Engineer: The target is a bacterial recombinase family protein: MGRRIALLHVGPRAPHRPLADHHELLARAGCLTPTDGTAVETAAVEMLRRHREAGLRRRDVEGAWAGLCRRAHRAGRDTVLSQPRFAEATEEQAALILDALAGFEVHLVLTTYADSAPVAGPLETWAPLLPAGRVHVRRLEEGAGSVDLAEQLAGVVLTVRRRRLERRNPVVTRLRRWVAPREQRDLLVAS

The starting minibinder is: MDYFDLYELARDFYYENKDKLTAEEITEKFVKMPEVQQKMKDFGVPLDQNKGSAGRLIKFIREDD

In silico complex, binder last:
């Protein structure tokens, strides 16, 4: 019915443990996330043009982002793609990153930490490339780890799904909220 | 029919034409190729964004040249 959601997470820093460690938490929310952390890092090197800095050739990283997006498209499920380094993207790099996600309803999640510098630069780069309702800023506590990130991302997906249901059927959704919360819960679980 | 197939087409088309055409001309010809239009449609790129997406892809290829 609707397009699958791709949640693209960018942020000023990576957690100590990879998001892949929490793939089962995300799967319970109905989302895939890549389990190959090397592929995710290679995609950042490719799209940010950091291969020379990393001691690599262009061909060593070529196609990594497209490959990740291909796997997400072929899975036919909502997906969470977390690459905090994409906060460093230029406007043209960010637009190209989003081009490979054509076909999804793409939502950006930009994380910030309570102790970190403002996120104005990444927000100014990314926000104009998406409708305003598809940009989400989430604050994490200073000591937050990868499980806290996974929970925030799953929460954003559930919020997006709820809002999509309300837009499609605002009268029916309001009536269900008053009369049949069990029916709405079944929809969220099935996703 | 994934984005990597589109990338490979763009790379090959750019290098075949970079000595004959400007990057803007390459982009305009690339986006009009029926194979490219079909791949962008299959991949889900809206038709009104085809030229912009093709231009970004051609520029990305050129910048690492």
């Amino acid at each position: 019915m609707g397009r699958r959601i791709a949640l693209l997470h960018v942020g000023p820093r990576a957690p100590h443990r990879p998001l892949a460690d929490h793939h089962e938490l995300l799967a319970r929310a109905g989302c895939l996330t890549p389990t190959d952390g090397t592929a995710v890092e290679t995609a950042a090197v490719e799209m940010l043009r950091r291969h020379r800095e990393a001691g690599l050739r262009r061909r060593d990283v070529e196609g990594a982002w497209a490959g990740l997006c291909r796997r997400a498209h072929r899975a036919g499920r909502d997906t969470v793609l977390s690459q905090p380094r994409f906060a460093e993207a230029t406007e043209e790099q960010a637009a190209l990153i989003l081009d490979a996600l054509a076909g999804f309803e793409v939502h950006l999640v930009l994380t910030t930490y309570a102790d970190s510098a403002p996120v104005a630069g990444p927000l100014e780069t990314w926000a104009p490339l998406l409708p305003a309702g598809r940009v989400h800023v989430r604050r994490l506590e200073e000591g937050a780890g990868s499980v806290d990130l996974a929970e925030q991302l799953a929460g954003v997906v559930l919020t997006v799904r709820r809002r999509r249901l309300e837009r499609r059927n605002p009268v029916v959704t309001r009536l269900r909220r008053w009369v049949a919360p069990r029916e709405q819960r079944d929809l969220l679980v099935a996703s | 029919m994934d984005y990597f197939d589109l990338y490979e087409l763009a790379r090959d088309f750019y290098y075949e034409n970079k000595d004959k055409l400007t990057a803007e001309e390459i982009t305009e010809k690339f986006v009009k190729m029926p194979e490219v239009q079909q791949k962008m449609k299959d991949f889900g790129v809206p038709l009104d964004q085809n030229k912009g997406s093709a231009g970004r892809l051609i520029k990305f290829i050129r910048e690492d040249d």

Analyst: The structures and binding effects discussed here are inferred by computation, not observed.

Engineer: What does Phe4→Ile + Val45→Phe do to the binder?

Analyst: It scores about level with the starting design, which stays. Ile4 keeps the contact with the target's Ala66 but loses Gly63. Position 45, which only grazed the target's Ala102, now lays a ring against it and Asp99. The gain and loss may cancel.

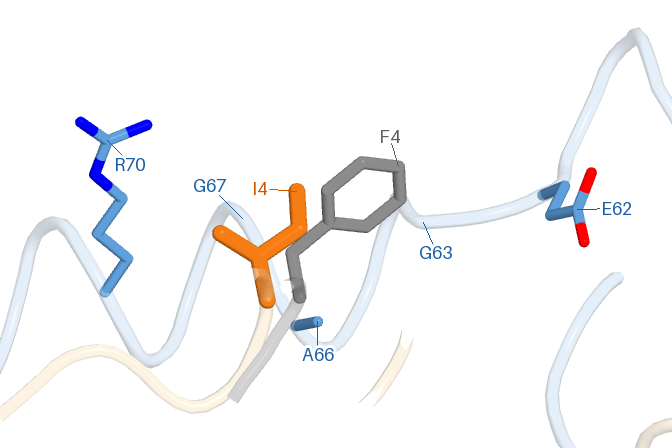
Phe4→Ile beside the target's Gly63 and Ala66, with the old side chain gray, the new one orange and target residues blue. These views use one predicted model apiece and draw its polar contacts as dashes; a bond that most other predictions lack is treated as absent in the text.

Engineer: And Asp2→Glu + Phe60→Tyr?

Analyst: That scores below the starting design and is dropped. Glu2 preserves the salt bridges to the target's Arg70 and Arg74. Tyr60, in the binder's fourth helix, still touches the target's Arg49 and Leu96 but exchanges Glu46 and Met47 for Arg58. That shift is the likelier cost.

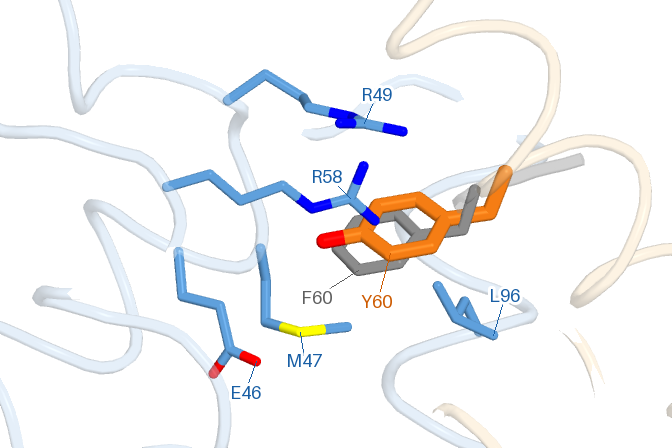
Phe60→Tyr with the target's Glu46, Met47, Arg49, Arg58 and Leu96.

Engineer: What about Tyr3→Leu + Tyr7→Glu + Leu57→Pro?

Analyst: It scores far below the starting design, with no reliable binding arrangement predicted. Tyr3 rested on the target's Asp99 and Ala100, and Tyr7 hydrogen-bonded to its Arg58 and Glu62. Glu7 could repel Glu62, and proline could disrupt the fourth helix, but the causes cannot be separated.

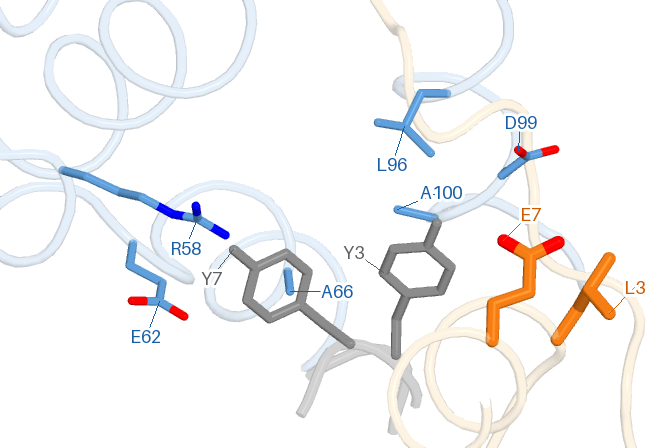
Tyr7→Glu and Tyr3→Leu, overlaid on the earlier pose, near the target's Arg58, Glu62, Asp99 and Ala100.

Engineer: How does Asp2→Glu + Phe43→Met + Phe60→Tyr fare?

Analyst: Below the starting design. Glu2 has no lasting contact this time, and Met43 only skims the surface where Phe43 pressed against the target's His73 and Ala100. Tyr60 hydrogen-bonds to the target's Glu46 but again misses Met47.

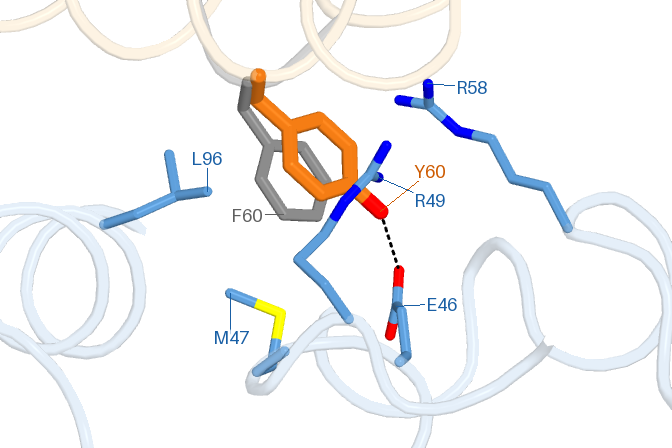
Phe60→Tyr among the target's Glu46, Met47, Arg49 and Leu96.

Engineer: And Tyr3→Leu + Tyr15→Met + Phe43→His?

Analyst: This step scores below the starting design too. Leu3 retains the target's Ala100 but not Asp99, and Met15 loses a faint contact with Arg58. His43 keeps the target's His73 and hydrogen-bonds to the Asp99 backbone, apparently not enough to compensate. The binder's Lys59 and Ile61 also lose contacts.

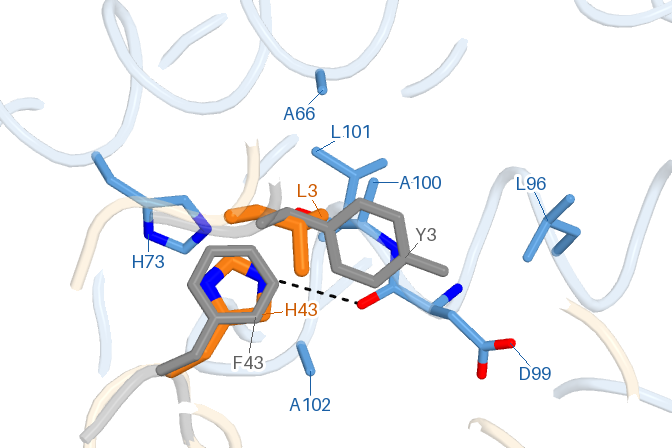
Phe43→His and Tyr3→Leu near the target's His73, Asp99, Ala100 and Ala102.

Engineer: What happens with Phe60→Lys + Ile61→Leu?

Analyst: It scores far above the starting design and becomes the best design so far. Lys60 gives up the target's Arg49 but still lies against Glu46, Met47 and Leu96, and adds a salt bridge to Glu46. Lysine's hydrocarbon stem can supply packing while its tip pairs with the acid. Leu61 lacks Ile61's backbone hydrogen bond to the target's Arg58 and just brushes Glu62. The salt bridge plausibly helps, though neither mutation appears alone.

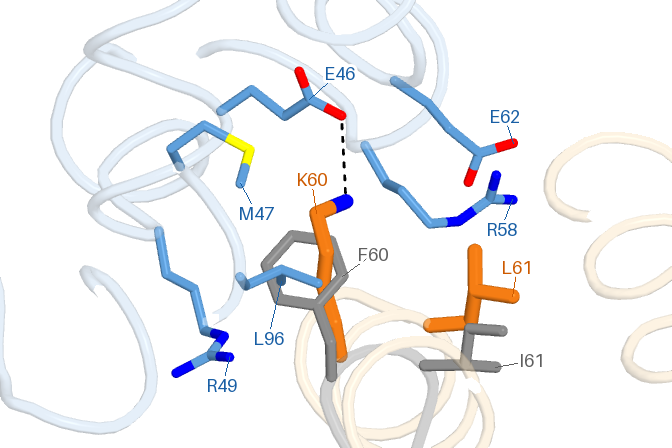
Phe60→Lys and Ile61→Leu with the target's Glu46, Met47, Arg58, Glu62 and Leu96.

Engineer: From there, what about Arg11→Phe + Arg56→Lys?

Analyst: The pair scores far below the best design so far, and its placement on the target is uncertain. Arg11 hardly touched the target's Glu62, whereas Arg56 lay against Ala95 and formed a salt bridge with Asp99. Lysine keeps the charge but may lack arginine's reach and broad hydrogen-bonding head.

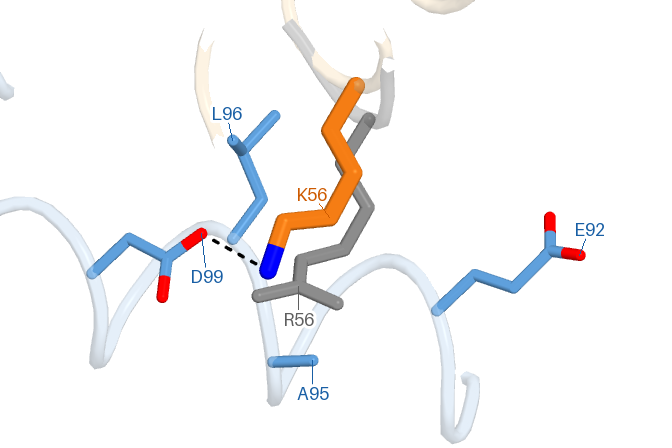
Arg56→Lys beside the target's Glu92, Ala95, Leu96 and Asp99.

Engineer: And Met1→Phe + Arg56→Gln?

Analyst: Again far below the best design so far, with no dependable pose. Met1 had no lasting target contact, and neutral Gln56 cannot form the salt bridge to the target's Asp99. Together with the previous step, this suggests that arginine matters here.

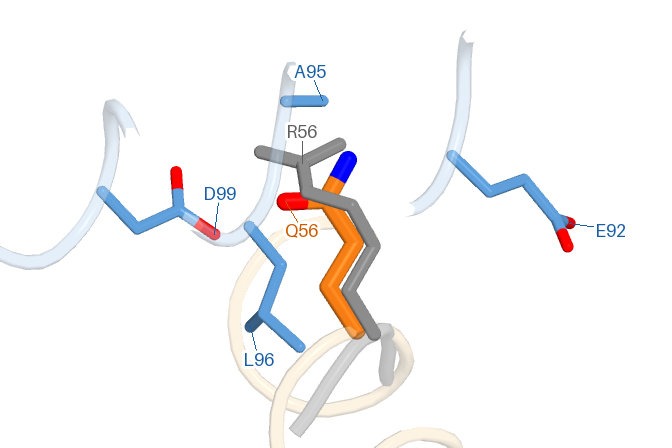
Arg56→Gln, overlaid on the earlier pose, near the target's Ala95 and Asp99.

Engineer: What does Tyr7→Val + Leu61→Lys give?

Analyst: A design that scores far below the best design so far and has no clear docking position. Tyr7, in the first helix, lay against the target's Ala66, while Leu61 had only a glancing contact. Valine is much shorter and less suited to helices, so it may be the larger problem.

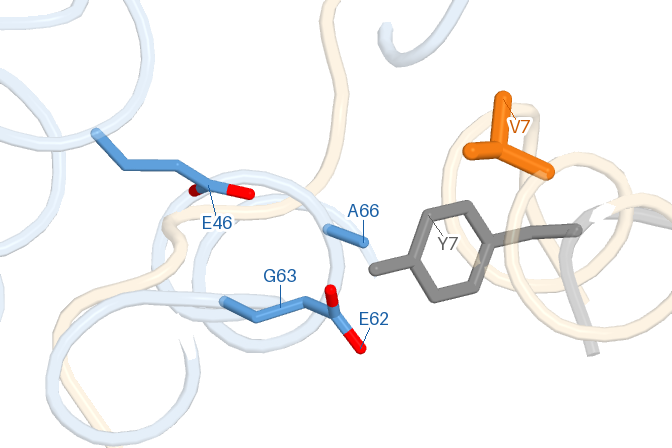
Tyr7→Val, overlaid on the earlier pose, near the target's Glu62, Gly63 and Ala66.

Engineer: How about Tyr7→Arg + Ser53→Met + Lys60→Trp?

Analyst: It scores below the best design so far, so Lys60 stays. Arg7 trades packing on the target's Ala66 for salt bridges to Glu46 and Glu62. Met53 replaces a hydrogen bond to the target's Asp99 with packing. Trp60 loses the salt bridge but covers Glu46, Met47, Arg49 and Leu96, with several hydrogen bonds. Elsewhere, the binder's Phe4 and Glu8 lose contacts. The contacts alone don't reveal which mutation is responsible.

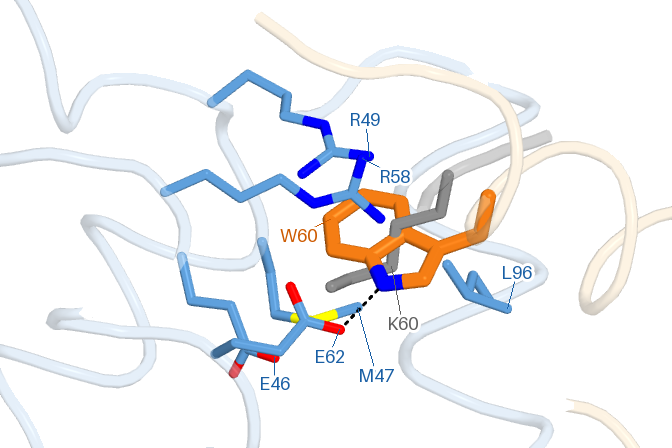
Lys60→Trp with the target's Glu46, Met47, Arg49, Arg58, Glu62 and Leu96.

Engineer: And Arg11→His + Leu57→Asn + Asp64→Lys?

Analyst: This combination scores far below the best design so far, and no trustworthy complex emerges. Asp64, in the binder's tail, formed a salt bridge with the target's Arg49 and lay against Arg58, so lysine could be repelled there. Arg11 and Leu57 made little contact, though losing leucine might disturb the binder's own fold.

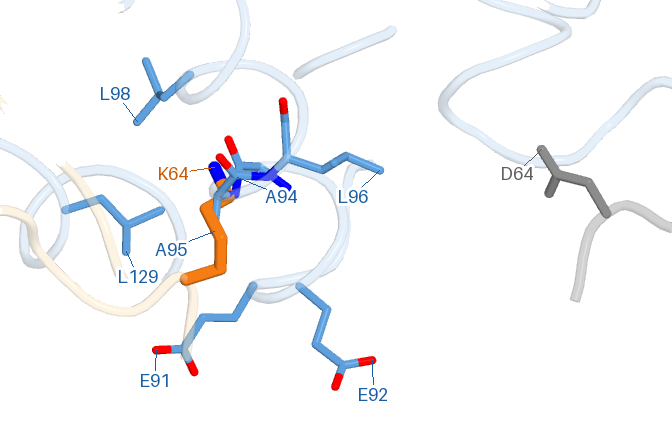
Asp64→Lys, overlaid on the earlier pose, with the target's Glu91, Glu92, Ala95 and Leu96.

Engineer: What comes of Glu8→Met + Tyr15→Asp + Asp65→Glu?

Analyst: It scores roughly even with the best design so far and isn't kept. Met8 loses a salt bridge to the target's Arg70, while the binder's Asp2 gains one. Asp15 swaps tyrosine's packing and hydrogen bonds at the target's Arg58 and Glu62 for a salt bridge to Arg58. Glu65 keeps its own bridge to that arginine. These exchanges seem to balance.

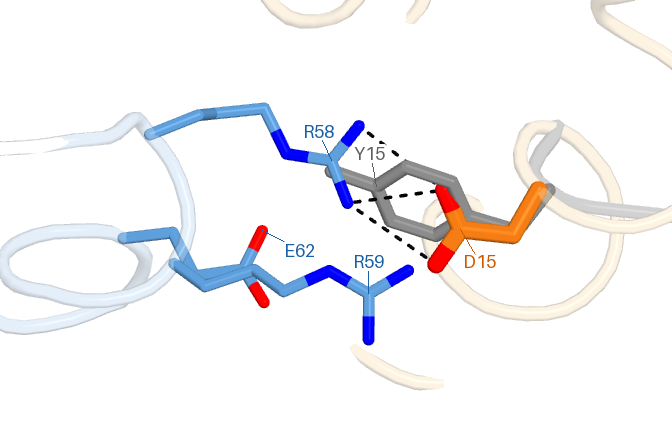
Tyr15→Asp beside the target's Arg58, Arg59 and Glu62.

Engineer: And Tyr7→Thr + Leu57→Ile?

Analyst: Those score far below the best design so far. Thr7 loses the target's Ala66 and finds no steady replacement, while Ile57 grazes Leu96 just as leucine did. The binder's Tyr15 also loses contacts with the target's Arg58 and Glu62. Losing the ring at position 7 is the more visible explanation, although two β-branched residues could also weaken the helices.

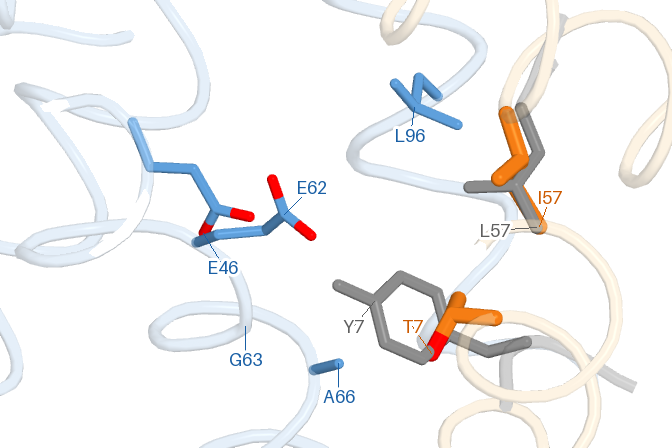
Tyr7→Thr and Leu57→Ile with the target's Glu62, Ala66 and Leu96.

Engineer: What about Lys39→Tyr + Ser53→Met + Lys60→Trp?

Analyst: This step scores far above the best design so far and takes its place. Trp60 gives up the salt bridge but spreads its large ring over the target's Glu46, Met47, Arg49 and Leu96, with a backbone hydrogen bond to Arg49. Met53 packs against the target's Asp99 instead of hydrogen-bonding to it. Tyr39 lightly touches Asp99 and Ala102, where lysine had no steady contact.

Met53 and Trp60 also appeared in the step with Tyr7→Arg, which lost ground. The difference therefore lies in keeping Tyr7, adding Tyr39, or both.

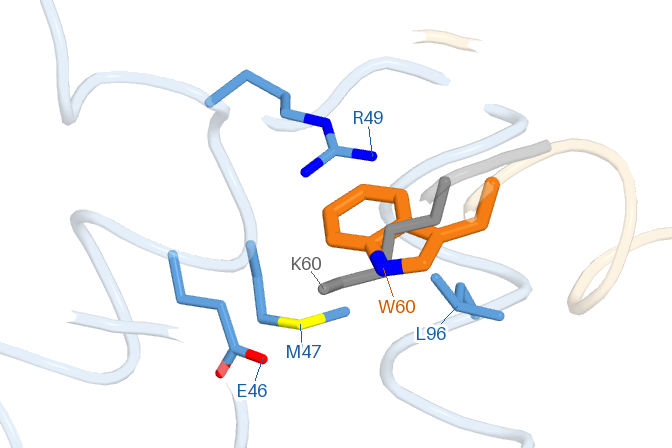
Lys60→Trp against the target's Glu46, Met47, Arg49 and Leu96.

Engineer: And Asp5→Ser + Glu63→Lys + Asp64→Val?

Analyst: It scores below the best design so far and is set aside. Ser5 reduces a salt bridge with the target's Arg70 to a hydrogen bond. Lys63 removes a like-charge pairing with the target's Glu92 and makes a backbone hydrogen bond to Arg58. Val64 skims Arg58, much as aspartate did. Removing three acids may be a poor match for this arginine-rich surface.

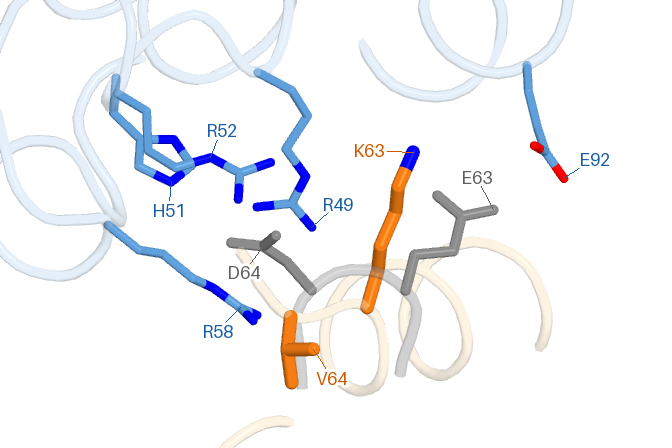
Glu63→Lys and Asp64→Val near the target's Arg49, Arg52, Arg58 and Glu92.

Engineer: Which design comes out best overall?

Analyst: The one carrying Lys39→Tyr + Ser53→Met + Phe60→Trp + Ile61→Leu. It scores far above the starting design, with a confidently predicted interface: MDYFDLYELARDFYYENKDKLTAEEITEKFVKMPEVQQYMKDFGVPLDQNKGMAGRLIKWLREDD

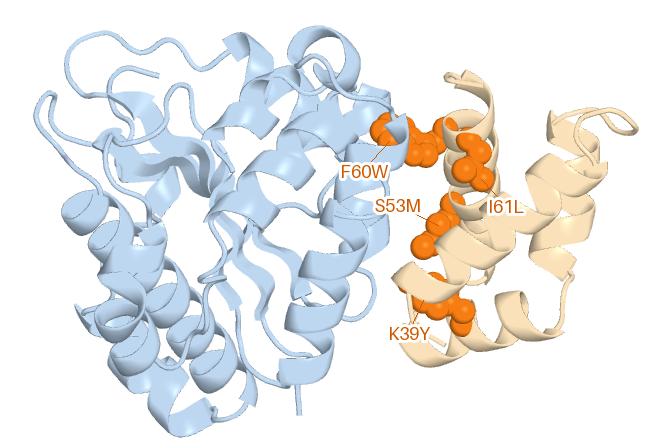
The final complex, with the target pale blue, the binder pale orange and side chains that differ from the start as orange spheres.

Engineer: What does this target want from a binder?

Analyst: The predictions favor a long or large side chain at binder position 60 that packs against the target's Glu46, Met47 and Leu96 together. Tryptophan and lysine both manage this, while tyrosine misses Met47. They also favor Arg56 facing the target's Asp99, and Tyr7 beside its Glu62.

Around these, the binder's aromatic Tyr3, Phe4 and Phe43 cover the target's Ala66, Gly67, Ala100 and His73, with Met53 against Asp99. Charges are mostly complementary: the binder's Asp2 and Asp5 pair with the target's Arg70, and its Lys59 with Glu92.

The predictions disfavor replacing Tyr7 or Arg56, even with lysine for the arginine, and stripping acids from near the target's arginines. Every step that changes Leu57 also scores far below the design it came from, despite that residue's slight contact. Because the mutations always come in groups, these preferences for single positions remain inferences.